# Shaping a minibinder against a STAS domain protein

The target, a STAS domain-containing protein from Pseudomonadota: MNDLGDRIEVAGAMTLAAAKALLAEGKTFLARADAVFDLAGVTDVDSSGLAVVFGWQREAKRLGKNIRIANPPHNLRSLADVYGVSELLPF

The starting binder, 89 residues long: SEEEERRARALFIVAIMLEIIDKFLDEIPKNGPLGKLARELYPKFARIYDEIFDDDADEEEFIKKAKEFIEKYRKLIKLIKKIIKKKKQ

Here is the predicted structure of the unmutated complex.
């Protein structure tokens, strides 16, 4: 993940295999500042991608930080809609 | 693979439940039976969420635990989702 100053660039897979690393790295950014996670470079997602976003959101709440997600992939948004949880996400 | 997809869905469902419980604790009386139940469940769901990342985790056993836990508390989850949905309006 790359800190671009005004947003954090996420690239590659948001899948089960990547989930632990993504969660941990996002938490380190949230420890320092409010974060906008830009998902435009994400090429592959599964249901654990939403779990990661929820994990980042819980950490942000714990630290009193603001979180947003920019450019969520279509299938990530579709999963959120199917489960009726889009309202819980920082899109 | 199908097994990875099931684990991913189980992790996702547990993550949703953690988010709902966290929000729910903000909205309900702390000493009520539902508040007590939610505070009991939070660390259990958090442990399941963390366990899916273990290197040598038994994926089938984890999926079974997650499904059993989610099914046991299905009615509570539905109620919490209704509360959150109403609050957004």
């Amino acid at each position: 993940m790359n800190d671009l100053g005004d947003r954090i660039e996420v690239a590659g897979a948001m899948t089960l295999a990547a989930a632990k690393a993504l969660l941990a790295e996002g938490k380190t950014f949230l420890a320092r500042a409010d974060a906008v996670f830009d998902l435009a470079g994400v090429t592959d997602v599964d249901s654990s991608g939403l779990a990661v976003v929820f994990g980042w959101q819980r950490e942000a709440k714990r630290l009193g930080k603001n979180i947003r997600i920019a450019n969520p992939p279509h299938n990530l948004r579709s999963l959120a809609d199917v489960y009726g949880v889009s309202e819980l996400l920082p899109f | 693979s199908e097994e990875e997809e099931r684990r991913a869905r189980a992790l996702f469902i547990v993550a949703i439940m953690l988010e709902i419980i966290d929000k729910f604790l903000d909205e309900i009386p702390k000493n009520g039976p539902l508040g007590k139940l939610a505070r009991e469940l939070y660390p259990k769901f958090a442990r399941i969420y963390d366990e899916i990342f273990d290197d040598d985790a038994d994926e089938e056993e984890f999926i079974k635990k997650a499904k059993e836990f989610i099914e046991k508390y299905r009615k509570l989850i539905k109620l919490i989702k209704k509360i959150i949905k109403k609050k957004k309006q």

The site is largely helical. The target offers nonpolar side chains such as L16, L23, F54, V85 and L88, alongside positively charged K20, R58 and K61. The binder meets it mainly through helix 1, with additions from helices 2 and 3.

None of these binders has been made or tested, so all structures and binding effects are predictions. Each candidate changes the best design so far, initially the starting binder, and is compared with it.

## Helix 1 and the target's central surface

Binder L18, in helix 1, rests against target R58. What does L18P do?

Result: Predicted binding is about the same, and the change is dropped. Proline loses the R58 contact, while binder A8 reaches target S47 and S48, perhaps compensating.

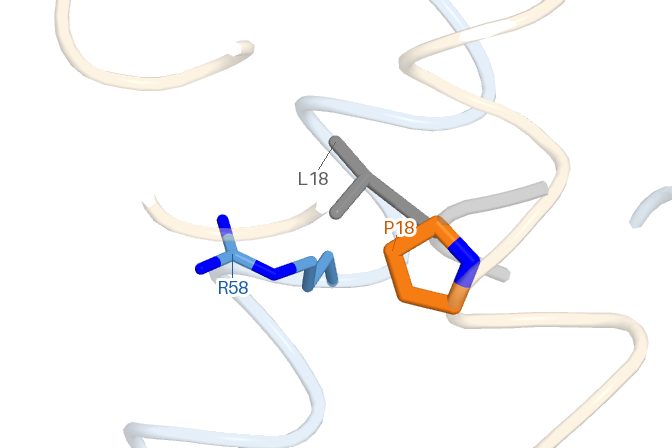
L18P near target R58, with the old side chain gray, the new one orange and target residues blue. Throughout, dashed lines are the polar contacts of just the one model drawn; the text follows the consensus of the predictions, so the two can differ.

Binder I16, also in helix 1, touches target V85. What happens when it changes together with L18, in I16N/L18R?

Result: Predicted affinity falls sharply, and the binder cannot be placed reliably. A polar group facing valine or a positive charge facing arginine could be responsible.

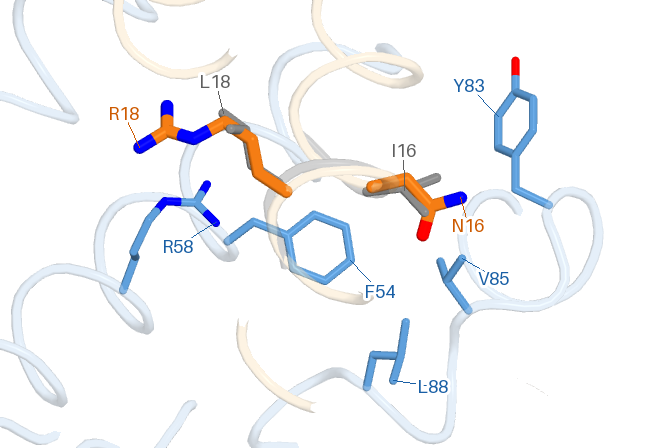
I16N/L18R with target F54, R58, Y83, V85 and L88.

How does L18W, a bulkier neighbor for target R58, compare?

Result: Predicted affinity holds level, so leucine stays. Tryptophan keeps the contact, and binder E19 gains a salt bridge to R58. Position 18 appears tolerant of size.

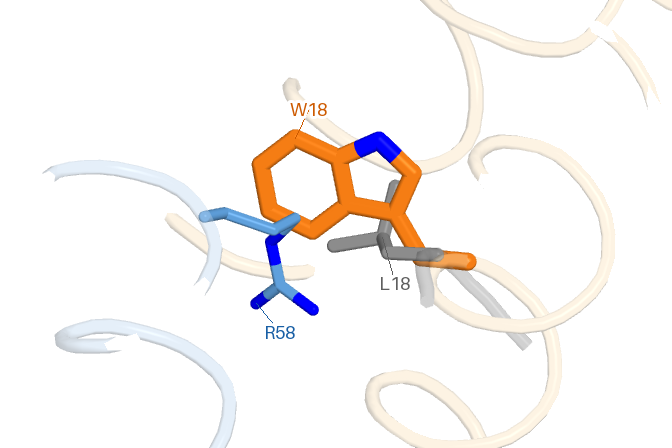
L18W beside target R58.

Binder E19 lies against target F54 and L88 and hydrogen-bonds to Q57. In helix 2, binder Y49 touches target L23 and hydrogen-bonds to the A51 backbone. What follows from E19R/Y49Q?

Result: No real difference is predicted, and neither change is kept. Binder R19 retains both nonpolar contacts and hydrogen-bonds to the target L88 backbone, while Q49 bonds to target R58 instead. Gains and losses may cancel.

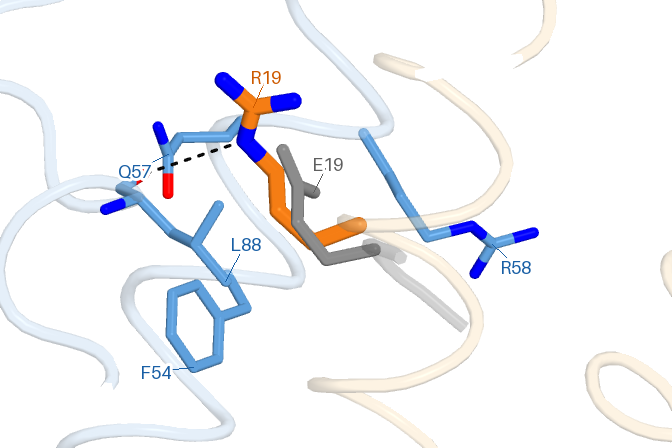
E19R with target F54, Q57, R58 and L88.

What if E19A simply shortens the glutamate that meets target F54, Q57 and L88?

Result: This is expected to help greatly, and it becomes the best design so far. Alanine touches only target F54, but binder F12 now reaches target L79, I16 reaches target Y83, and Y49 lies against target A51. Removing a long, charged side chain probably lets the helix settle onto this nonpolar surface.

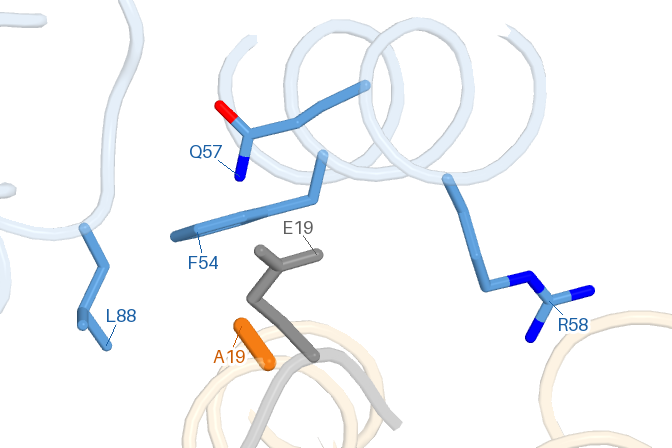
E19A with target F54, Q57, R58 and L88.

## Helix 2 and the target's L16 to L23 stretch

Binder F53, in helix 2, covers target A19, K20 and L23, with a backbone hydrogen bond to K20. How does F53I fare?

Result: Predicted binding is essentially unchanged, so phenylalanine remains. Isoleucine covers the same residues without the hydrogen bond, suggesting that a ring is unnecessary. Binder D54 replaces D55 as the salt-bridge partner of target K20.

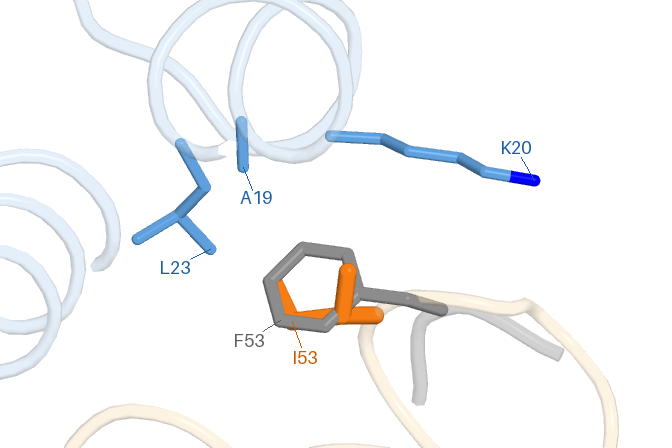
F53I against target A19, K20 and L23.

Binder L18 contacts target R58, and Y49 contacts target L23 and A51. What is the effect of L18V/Y49E?

Result: The candidate is a poorer predicted binder. Valine still meets R58. Glutamate gives up the tyrosine's contacts for a salt bridge to R58, and binder D50 loses its own bridge there. The pair may sacrifice packing merely to exchange salt bridges.

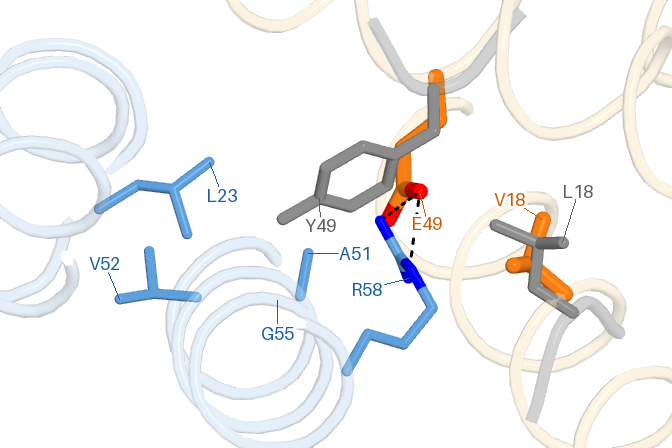
L18V/Y49E with target L23, A51, V52, G55 and R58.

Binder R7, early in helix 1, leans on target L16, while L18 leans on target R58. What does R7M/L18M bring?

Result: Predicted affinity rises, and both changes are carried forward. The methionines keep the same partners, so contacts alone do not explain the gain. An uncharged chain may suit target L16 better, but neither change is tried separately.

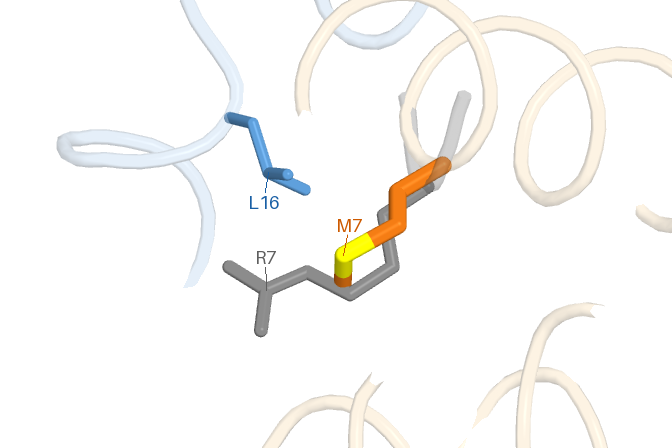
R7M beside target L16.

## Charged residues along the edge

Binder D26, in helix 1, forms a salt bridge with target K61, and Y42, in helix 2, grazes target R58. How does D26Y/Y42E perform?

Result: It is predicted to bind much worse. Y26 finds no lasting partner, and E42 still only grazes R58. Binder D22 also loses its bridge to K61, so abandoning that lysine is a plausible cause.

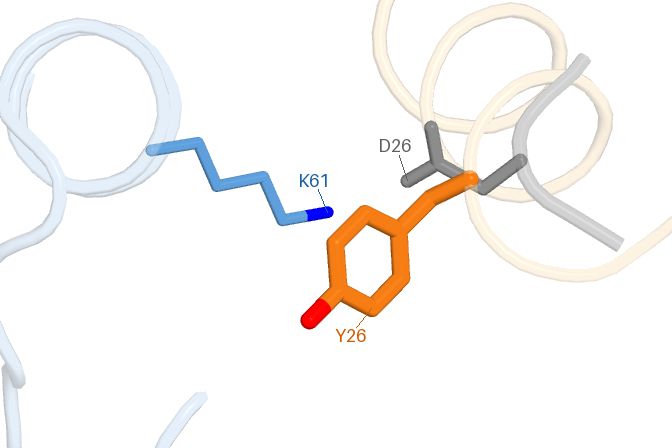
D26Y near target K61.

Binder D26 pairs with target K61, and the loop residue D55 with target K20. What about D26N/D55P?

Result: Predicted affinity falls steeply. Neither replacement is charged, and both salt bridges disappear, as does the backbone bond from binder F53 to target K20. The lost charges probably matter, though proline may also distort the loop.

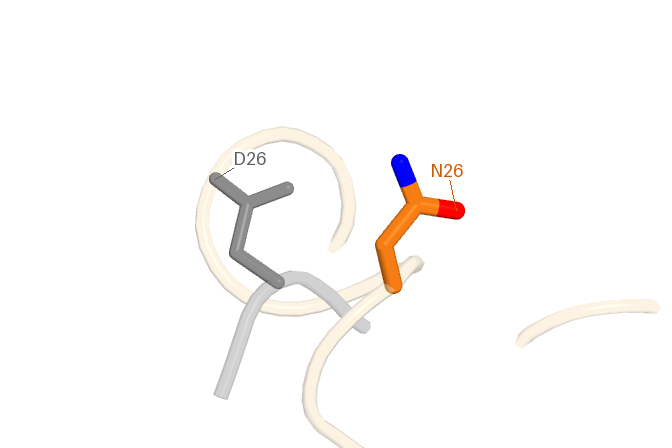
D26N, with the old binder overlaid on the new pose and no target residue near enough to draw.

## Packing along the helices

In helix 1, binder E4 brushes target L16, and F12 fits against target S47, L50, L79 and Y83. What does E4M/F12G do?

Result: This is a better predicted binder and becomes the best design so far. Methionine rests on target L16, while glycine only skims target S47 and A51. Binder L11, I16 and I20 gain contacts with target S48, L50 and V85, respectively. Losing the ring may allow a closer approach, although the methionine could equally explain the gain.

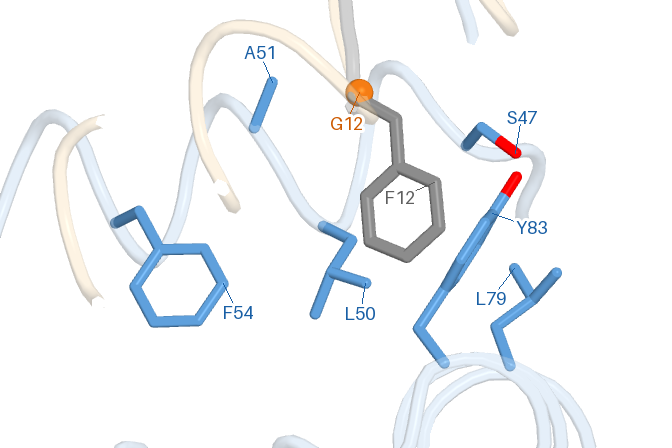
F12G with target S47, L50, A51, F54, L79 and Y83.

Binder R9, in helix 1, lightly touches target S47 and Y83, while Y49 meets target L23 and A51. How does R9E/Y49N compare?

Result: The pair is expected to hurt badly. E9 remains peripheral, but N49 loses the tyrosine's packing and hydrogen bond, and binder D50 loses its bridge to target R58. Position 49 is the likelier cause, though Y49Q was tolerated in a different pairing.

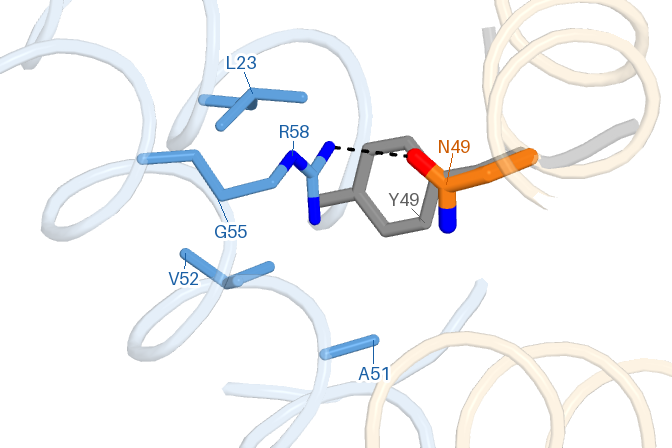
Y49N with target L23, A51, V52, G55 and R58.

Binder L11, in helix 1, sits against target S48 and A51, whereas L41, in helix 2, has no regular target partner. What comes of L11V/L41M?

Result: Predicted affinity falls. Valine keeps S48 but loses A51, and M41 remains out of contact. Leucine's extra reach may matter, though an effect of M41 within the binder is possible.

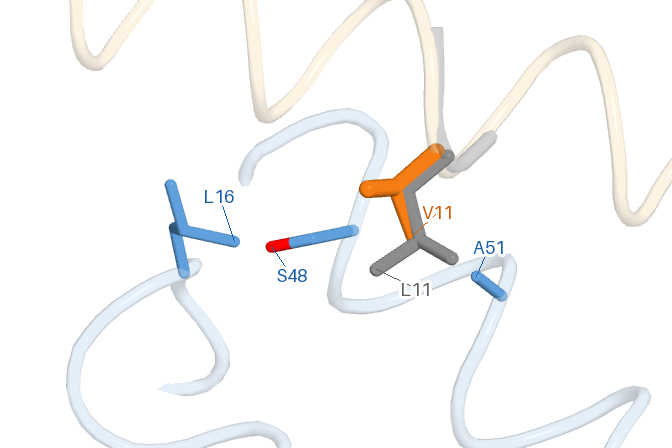
L11V with target L16, S48 and A51.

Binder I83, in helix 3, makes no consistent contact with the target. What does I83L do?

Result: Predicted binding stays about level, and the change is not kept. Leucine likewise stays clear of the target, as expected for a conservative swap outside the interface.

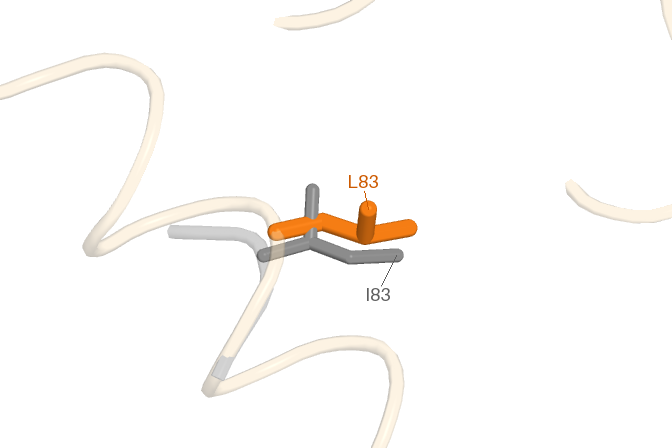
I83L, with no target residue near enough to draw.

Binder I16 now nestles among target L50, F54, Y83 and V85, and A46, in helix 2, brushes target R58. How does I16V/A46L fare?

Result: It is predicted to bind worse. Valine loses target L50 and F54. Leucine gains contact with R58, but binder D50's bridge to it disappears. An underfilled nonpolar patch or crowding at R58 could account for the decline.

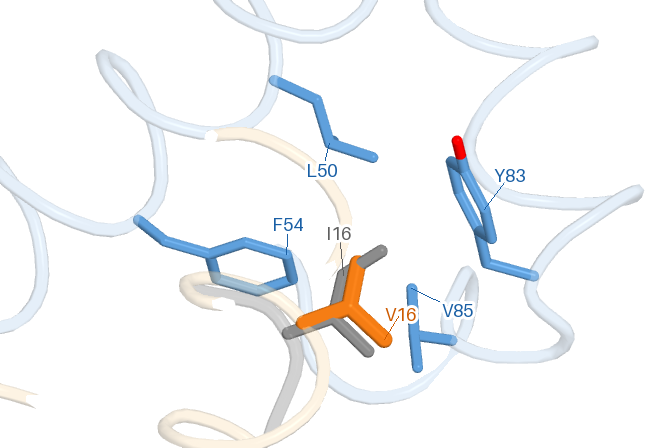
I16V with target L50, F54, Y83 and V85.

## Helix 2 and the adjoining loop

Binder A46 sits just within reach of target R58, and Y49 touches target L23 and hydrogen-bonds to the A51 backbone. What happens with A46G/Y49F?

Result: The changes are expected to hurt. Phenylalanine touches target L23, A51 and G55 but lacks the hydroxyl for that bond. This loss may be responsible, or glycine may destabilize helix 2.

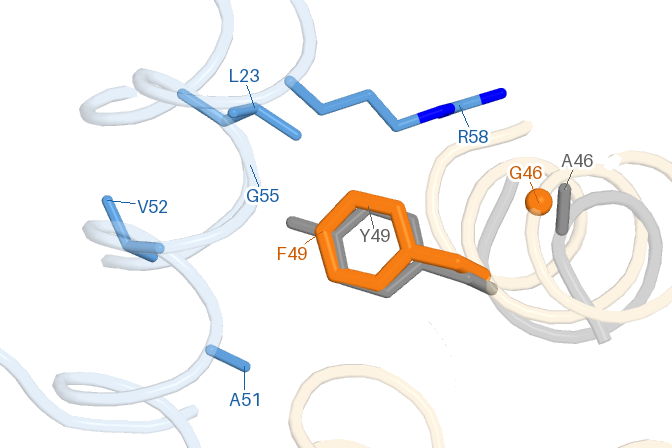
A46G/Y49F with target L23, A51, V52, G55 and R58.

Binder D55 forms a salt bridge from the loop to target K20. What does D55L do alone?

Result: Predicted affinity falls. Leucine finds no stable partner, and binder D22 also loses its bridge to target K61. As with D55P, the outcome suggests that the negative charge helps anchor the binder.

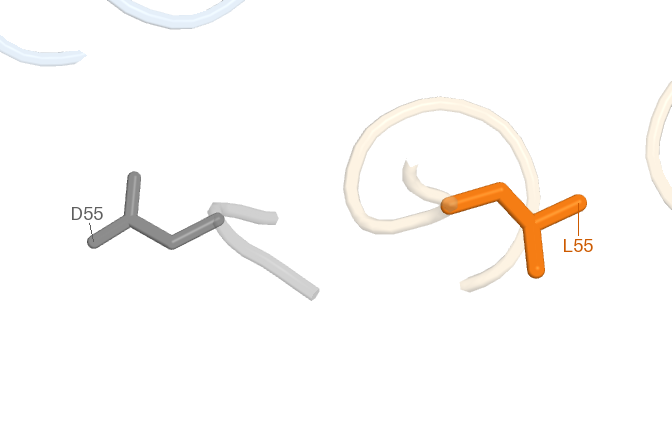
D55L, with the old binder overlaid on the new pose and no target residue near enough to draw.

## The whole interface

The best design overall carries E4M/R7M/F12G/L18M/E19A. It is predicted to bind much better than the starting binder, with a confidently modelled interface.

Its sequence: SEEMERMARALGIVAIMMAIIDKFLDEIPKNGPLGKLARELYPKFARIYDEIFDDDADEEEFIKKAKEFIEKYRKLIKLIKKIIKKKKQ

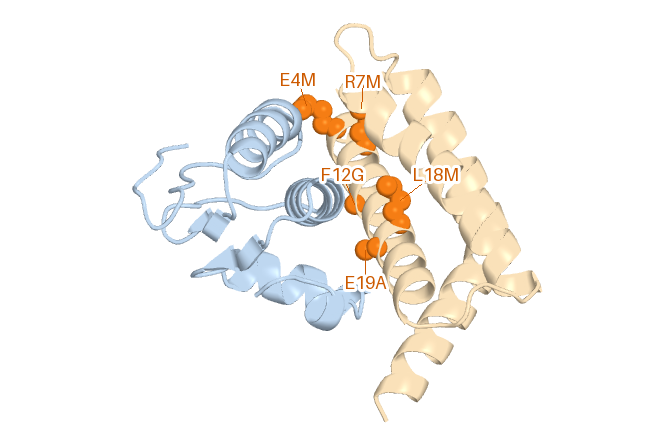
The final complex, with the target pale blue, the binder pale orange and side chains that differ from the start as orange spheres.

The predictions favor a largely nonpolar, close-fitting face on helix 1. Binder M4 and M7 meet target L16, L11 spans target S48 and A51, and I16 fills the patch of target L50, F54, Y83 and V85. Small residues accompany them: alanine at 19, the clearest single gain, and glycine at 12, supported only together with M4. Position 18 accepts varied uncharged side chains beside target R58.

On helix 2, the predictions favor tyrosine at 49, for packing and a hydrogen bond to the target A51 backbone, and a sizable nonpolar residue at 53. Around the edge, they favor acids: binder D22 and D26 for target K61, D50 for target R58, and D55 for target K20.

They argue against a long, charged residue at 19 and against removing the charge at 55. On the less certain evidence of paired changes, they also discourage neutralizing 26, shortening 11 or 16, making 16 polar, and giving up the tyrosine at 49.